Engineer: The target is a helicase-associated domain-containing protein from Bacillus: MPTKDKPVSKWNTRDFQAYLKAEHERLYGVPYVPMRGWKAEAGMLGSWVGTKRKPGEYGPEVTKRFIDLCFAEYRPNPQYPGISFGWMKTYMGRNLQRAVAEIKAEAAAQQRREQQAEIGDDFY

The starting minibinder has 64 residues: EGKKLLKAIRALYKKISPFLSEEQRAQFLQYMQMMDFAYQQGDKKGLKKALKEFIEFMEDVLSQ

Backbone model:
């Protein structure tokens, strides 16, 4: 689990793998197992999140929101008690568009709050 | 046809699951889930791809 003080914008692939593991156990009560192994998962996560050398396709904030939406949507059952990022990416892709929209809306709202605070200070 | 395949894979799981690690059992179940979902959606290409990956997984398991 990434530390409480590490902002999501700074999360790397290992932080996301720790997050997936911790949240899956917390939410579903069973261990998280990447379907194709941890190496393949690191590759998939890296392409989304990015590395020091290369920006990711979506960035860490969108990636975390996507994961959270997928965990919230999935309902474990005795036959299929858990999921992985590979399954999320393959079959829950509609949550990616939602994640992009939500992060964009939050950024716009934060920007308005900052502008309003500056105007209030200056106005008087 | 796809239903008979999934039934056979479930029967296989019941027979071999005592010999799999917890990680291998979870992986097996996720491949079953992929194949089951693809079958339910009528996704023939997805089912064939998931089956290919499942076979590769089983080859790795059996090579132990």
């Amino acid at each position: 689990m990434p530390t409480k003080d590490k902002p999501v914008s700074k999360w790397n692939t290992r932080d996301f793998q720790a997050y997936l593991k911790a949240e899956h156990e917390r939410l579903y009560g069973v261990p998280y197992v990447p379907m194709r192994g941890w190496k393949a998962e690191a590759g998939m996560l890296g392409s989304w999140v990015g590395t020091k050398r290369k920006p990711g396709e979506y960035g860490p904030e969108v990636t975390k929101r996507f994961i959270d939406l997928c965990f919230a949507e999935y309902r474990p059952n005795p036959q299929y008690p858990g999921i992985s990022f590979g399954w999320m990416k393959t079959y829950m892709g509609r949550n990616l568009q939602r994640a992009v929209a939500e992060i964009k809306a939050e950024a716009a709202a934060q920007q308005r709050r900052e502008q309003q605070a500056e105007i209030g200070d200056d106005f008087y | 046809e796809g239903k008979k395949l999934l039934k056979a894979i479930r029967a296989l799981y019941k027979k071999i699951s005592p010999f799999l690690s917890e990680e291998q059992r979870a992986q097996f179940l996720q491949y079953m889930q992929m194949m089951d979902f693809a079958y339910q959606q009528g996704d023939k290409k997805g089912l064939k791809k998931a089956l290919k990956e499942f076979i590769e997984f089983m080859e790795d398991v059996l090579s132990q």

Where is the site?

Analyst: It spans target loop residues V33 to G37, Q79, Y80 and G82 to S84, plus helical E73, W87, T90 and Y91. All structures and binding effects here are computed and would need experimental confirmation.

Engineer: The starting binder has no reliable pose, so no contacts to assign. Would M to R at position 32 and D to A at 36, in its second helix, help or hurt?

Analyst: Hurt, by prediction. The design still has no clear placement, so contacts cannot explain why.

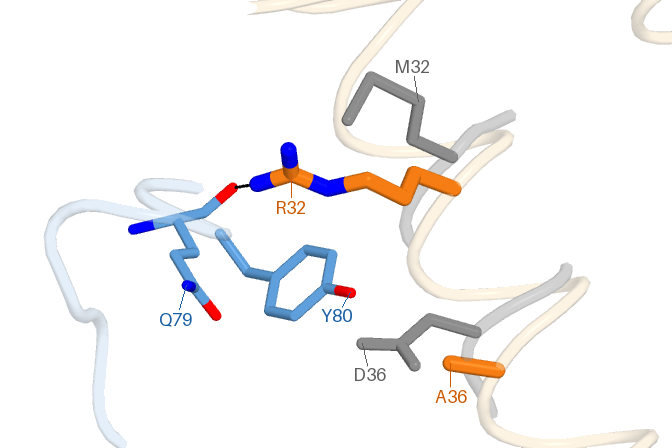
Swaps M32R and D36A near target Q79 and Y80, with old side chains gray, new ones orange and target residues blue. In every panel, a dashed line is a polar contact in that particular model; some don't hold up in repeat predictions, and the text doesn't count them.

Engineer: What happens to binding with G to L at position 46, in the third helix?

Analyst: It likely goes up, making this the parent sequence. A pose emerges, though leucine only grazes target T90. Replacing flexible glycine may steady the helix.

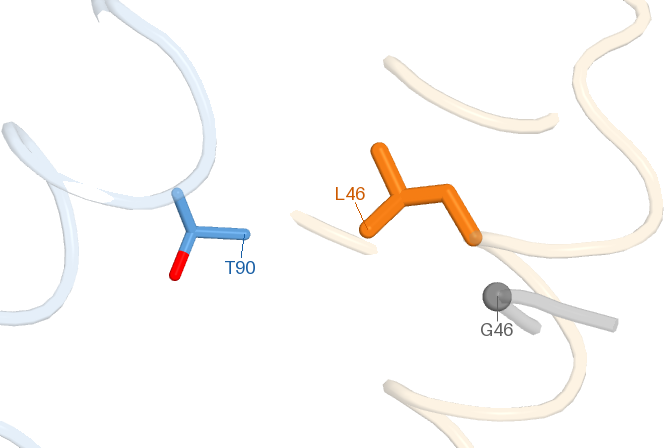
Swap G46L near target T90.

Engineer: Binder Q30 hydrogen-bonds to target V33 and S84, M34 rests on target M35, W87 and T90, and F37 meets target Y91. Would Q to D at position 30, M to L at 34 and F to M at 37 be worth keeping?

Analyst: No, predicted binding declines sharply, and the pose becomes uncertain. Aspartate cannot donate glutamine's hydrogen bonds, which may matter, but no swap is isolated.

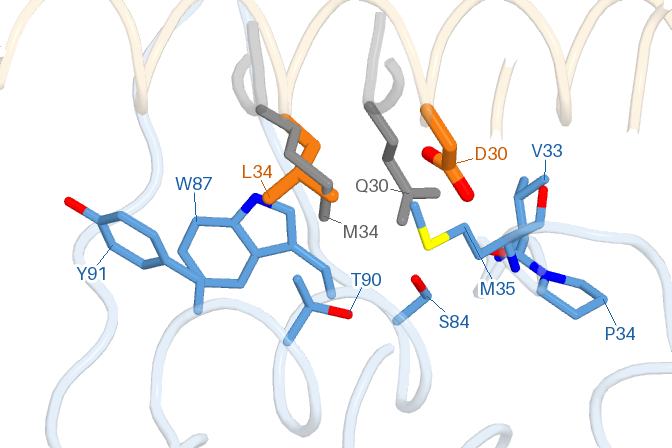
Swaps Q30D and M34L near target V33, M35, S84 and W87.

Engineer: Binder Q33 hydrogen-bonds to target Y74 and W87 and leans on Y80. Is Q to G at position 33 likely to reinforce the interaction?

Analyst: Yes, likely so, and it carries forward. Glycine only brushes target Y80 and W87, but binder D36 now packs against target Y80, and binder K49 against target T90. Removing glutamine may let other residues settle closer.

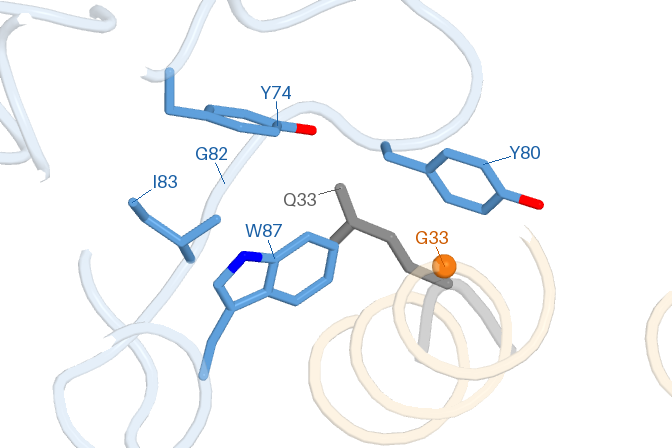
Swap Q33G near target Y74, Y80 and W87.

Engineer: Binder F37 nestles among target Y74, Y80, W87 and Y91. Describe the effect of F to V at position 37.

Analyst: Predicted affinity falls. Valine reaches only Y91 of those target rings, probably because it is too short.

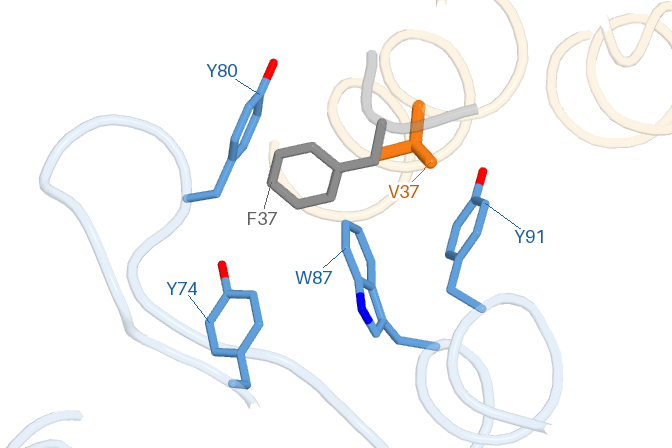
Swap F37V near target Y74, Y80, W87 and Y91.

Engineer: Binder E23 skims target V33, A26 rests against it, and binder Y31 meets target M35. Would E to K at position 23, A to W at 26 and Y to H at 31 help or hurt?

Analyst: Hurt badly, the predictions say, leaving no dependable pose. Tryptophan might crowd the target loop, though any of these swaps could contribute.

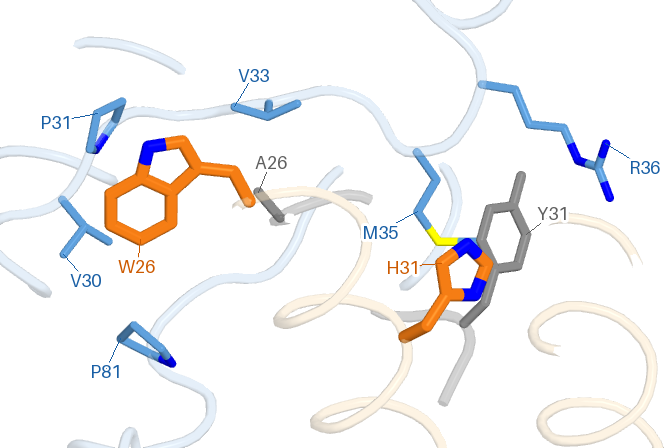
Swaps A26W and Y31H near target V33, M35 and R36.

Engineer: Binder L29 brushes target Q79 and Y80, while D36 packs and hydrogen-bonds with that tyrosine. What happens with L to D at position 29 and D to E at 36?

Analyst: Binding likely drops steeply. Binder E36 keeps the hydrogen bond without the packing, and new bonds appear elsewhere, so contacts explain little. Aspartate at 29 may weaken the helix.

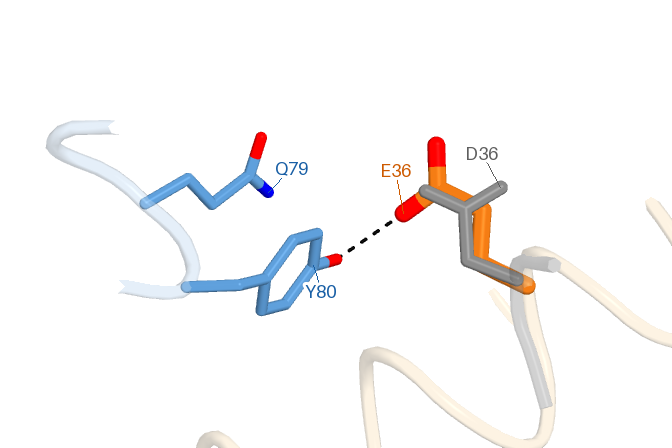
Swap D36E near target Q79 and Y80.

Engineer: Given those same contacts with target Y80, would D to F at position 36 be worth adopting?

Analyst: Not especially; predicted binding barely changes. Phenylalanine lies against target Y80, while binder R10 gains a hydrogen bond to it, perhaps replacing aspartate's.

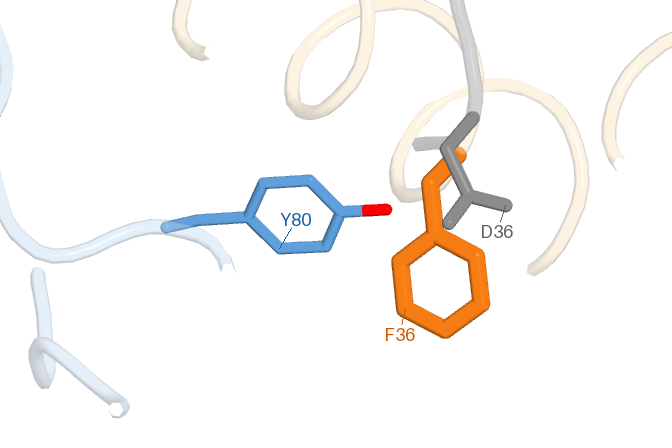
Swap D36F near target Y80.

Engineer: Binder G33 grazes the target's aromatic rings, F37 packs among them, and E53 forms a salt bridge with target R36. Would G to R at position 33, F to I at 37 and E to R at 53 reinforce binding?

Analyst: No, it is likely undermined severely, with no trustworthy pose. Repulsion between binder R53 and target R36 is one possible cause among several.

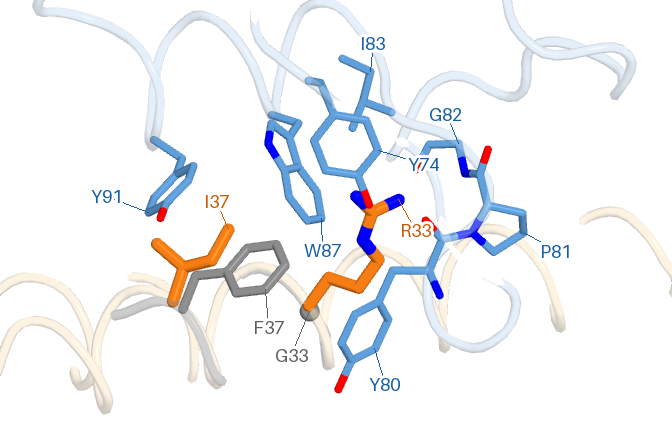
Swaps F37I and G33R, laid onto the earlier design's pose, near target Y74, Y80, W87 and Y91.

Engineer: Describe the effect of F to K at position 37, where phenylalanine meets target Y74, Y80, W87 and Y91.

Analyst: Predicted affinity holds steady, and the parent sequence stays. Lysine retains target W87 and Y91, suggesting its long hydrocarbon stem supplies reach that valine lacks.

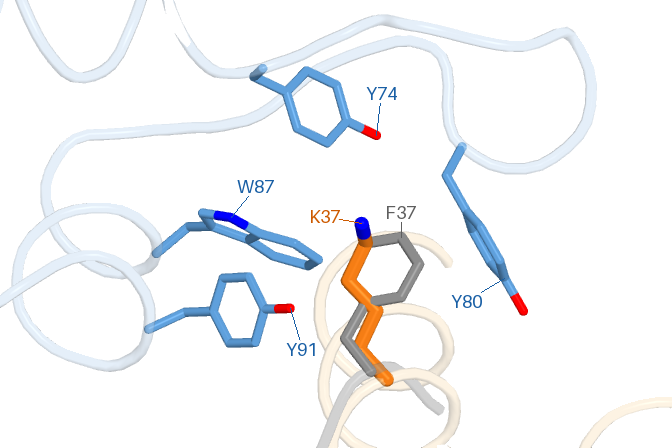
Swap F37K near target Y74, Y80, W87 and Y91.

Engineer: Binder M34 contacts target M35, W87 and T90, while F57, in the third helix, has no stable partner. Would M to G at position 34 and F to W at 57 help or hurt?

Analyst: Help greatly, by prediction, and both enter the parent sequence. Glycine lightly touches target W87 and Y91, and tryptophan skims target M35. Binder Q30 gains packing with target G82 and a backbone hydrogen bond to target W87. Less bulk may allow closer seating, but neither swap alone earns the credit.

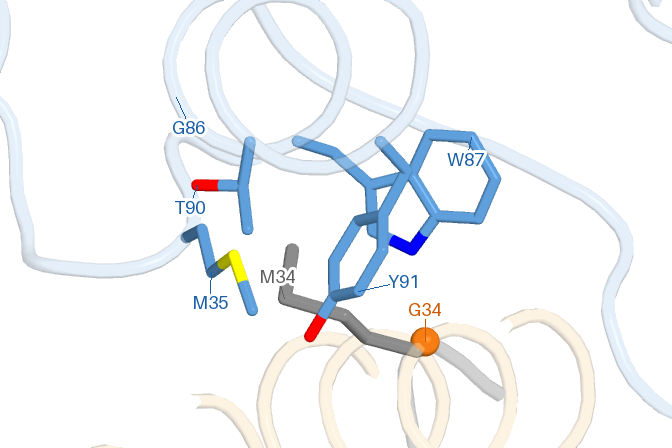
Swap M34G near target M35, W87, T90 and Y91.

Engineer: Binder L29 grazes target Q79 to P81, and L46 now rests on target Y91. What happens with L to V at positions 29 and 46?

Analyst: Binding likely goes down. The valines meet target Y80 and Y91 respectively, but binder Q27 loses packing with target V33, and Q30 with target G82. Valine's branching near the backbone may suit these helices poorly.

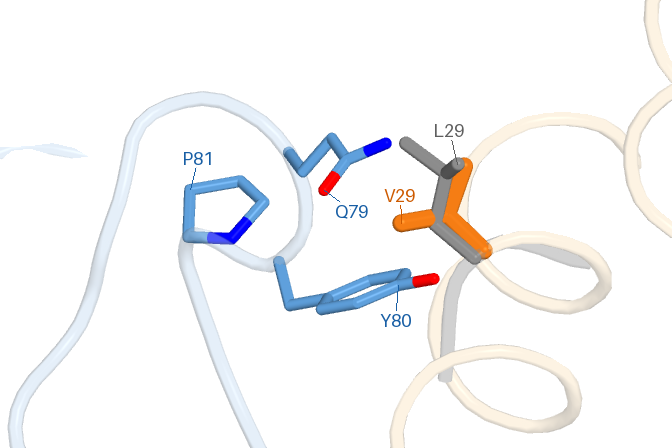
Swap L29V near target Q79, Y80 and P81.

Engineer: Binder Y31 leans on target M35 and hydrogen-bonds to R36; binder G33 brushes target Y80 and W87. Would Y to F at position 31 and G to H at 33 be worth keeping?

Analyst: Not especially; modelled binding hardly moves. Phenylalanine packs against target M35 and R36, and histidine against target Y74, Y80 and W87. Packing lost at binder Q30 and A50 may offset the gains.

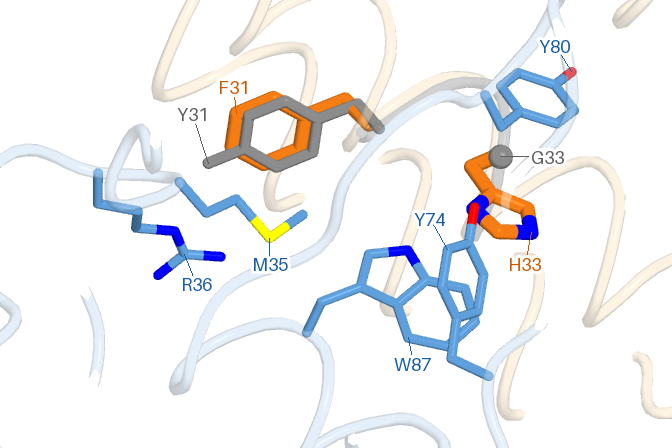
Swaps G33H and Y31F near target M35, R36, Y74, Y80 and W87.

Engineer: Binder Y31 meets target M35 and R36, G34 skims target W87 and Y91, and D60 has no lasting contact. Would Y to L at position 31, G to V at 34 and D to Q at 60 reinforce binding?

Analyst: No, it is likely far weaker, and the placement becomes unclear. Valine may fill space needed for close approach, although its effect is not isolated.

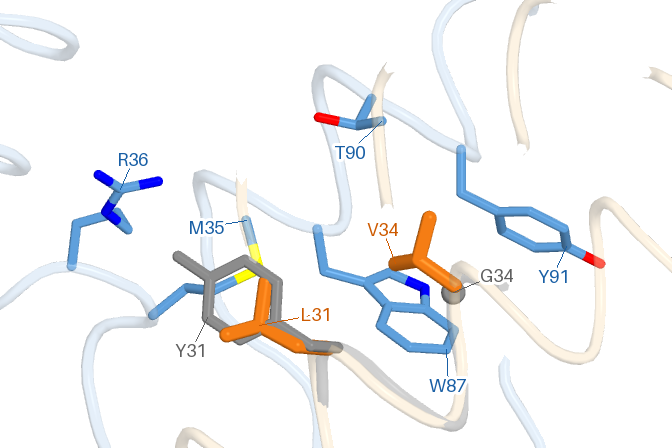
Swaps G34V and Y31L near target M35, R36, W87 and Y91.

Engineer: Binder E56 just reaches target R36. Describe the effect of E to D at position 56.

Analyst: Predicted affinity stays level. The shorter side chain loses that touch, which probably contributes little.

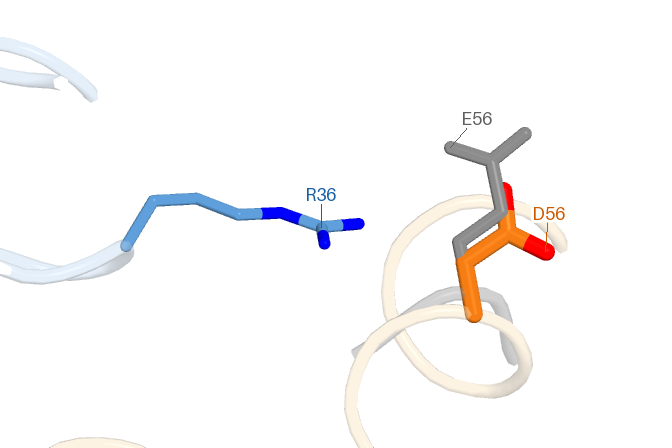
Swap E56D near target R36.

Engineer: Binder F37 rests on target W87 and Y91, A50 also meets that tyrosine, and E53 now only grazes target R36 and T90. Would F to K at position 37, A to G at 50 and E to D at 53 help or hurt?

Analyst: Help, by prediction, and all are kept. Lysine holds both rings, glycine brushes target Y91, and aspartate forms a salt bridge with target R36. Binder Y31 and D36 gain hydrogen bonds to the target's M35 backbone and Y80. These polar contacts may explain the improvement, which belongs to the swaps jointly.

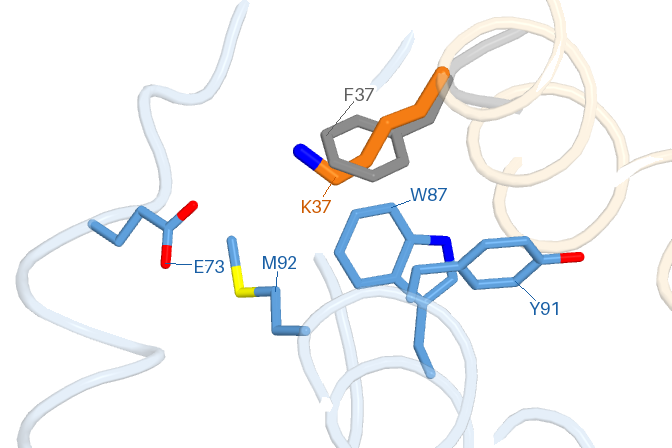
Swap F37K near target E73, W87, Y91 and M92.

Engineer: Which design is best overall?

Analyst: That last one, with a confidently modelled interface and far better predicted binding than the start: EGKKLLKAIRALYKKISPFLSEEQRAQFLQYMGGMDKAYQQGDKKLLKKGLKDFIEWMEDVLSQ

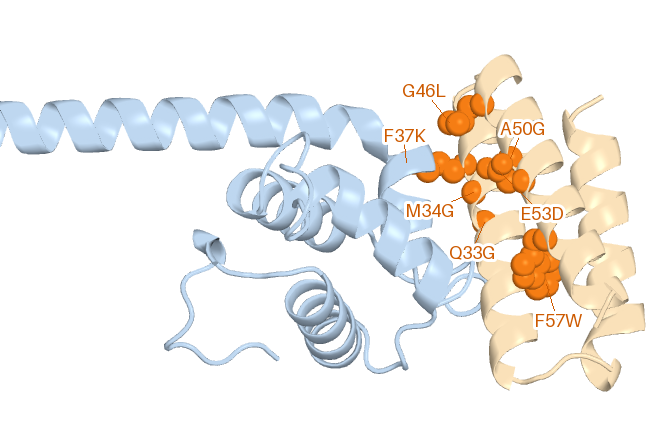
The final complex, with target pale blue, binder pale orange and side chains changed from the start as orange spheres.

Engineer: What does this target want from a binder?

Analyst: The predictions favor glutamine at binder position 30, hydrogen-bonding with target V33, S84 and W87. Beside it, small A26, polar Q27 and an aromatic ring at 31 line the target's V33 to M35 loop. Binder M32 and D36 cover target Y80, with phenylalanine also tolerated at 36. Position 37 suits phenylalanine or lysine, long enough to reach target W87 and Y91. On the third helix, leucine at 46 meets target T90 and Y91, and an acid at 53 pairs with target R36.

They also favor glycine over glutamine at binder 33, and glycine at 34 together with tryptophan at 57. They disfavor valine at 37. Aspartate at 29 or 30, tryptophan at 26, arginine at 53 and valine at 29, 34 or 46 look risky too, though that evidence comes only from combined swaps.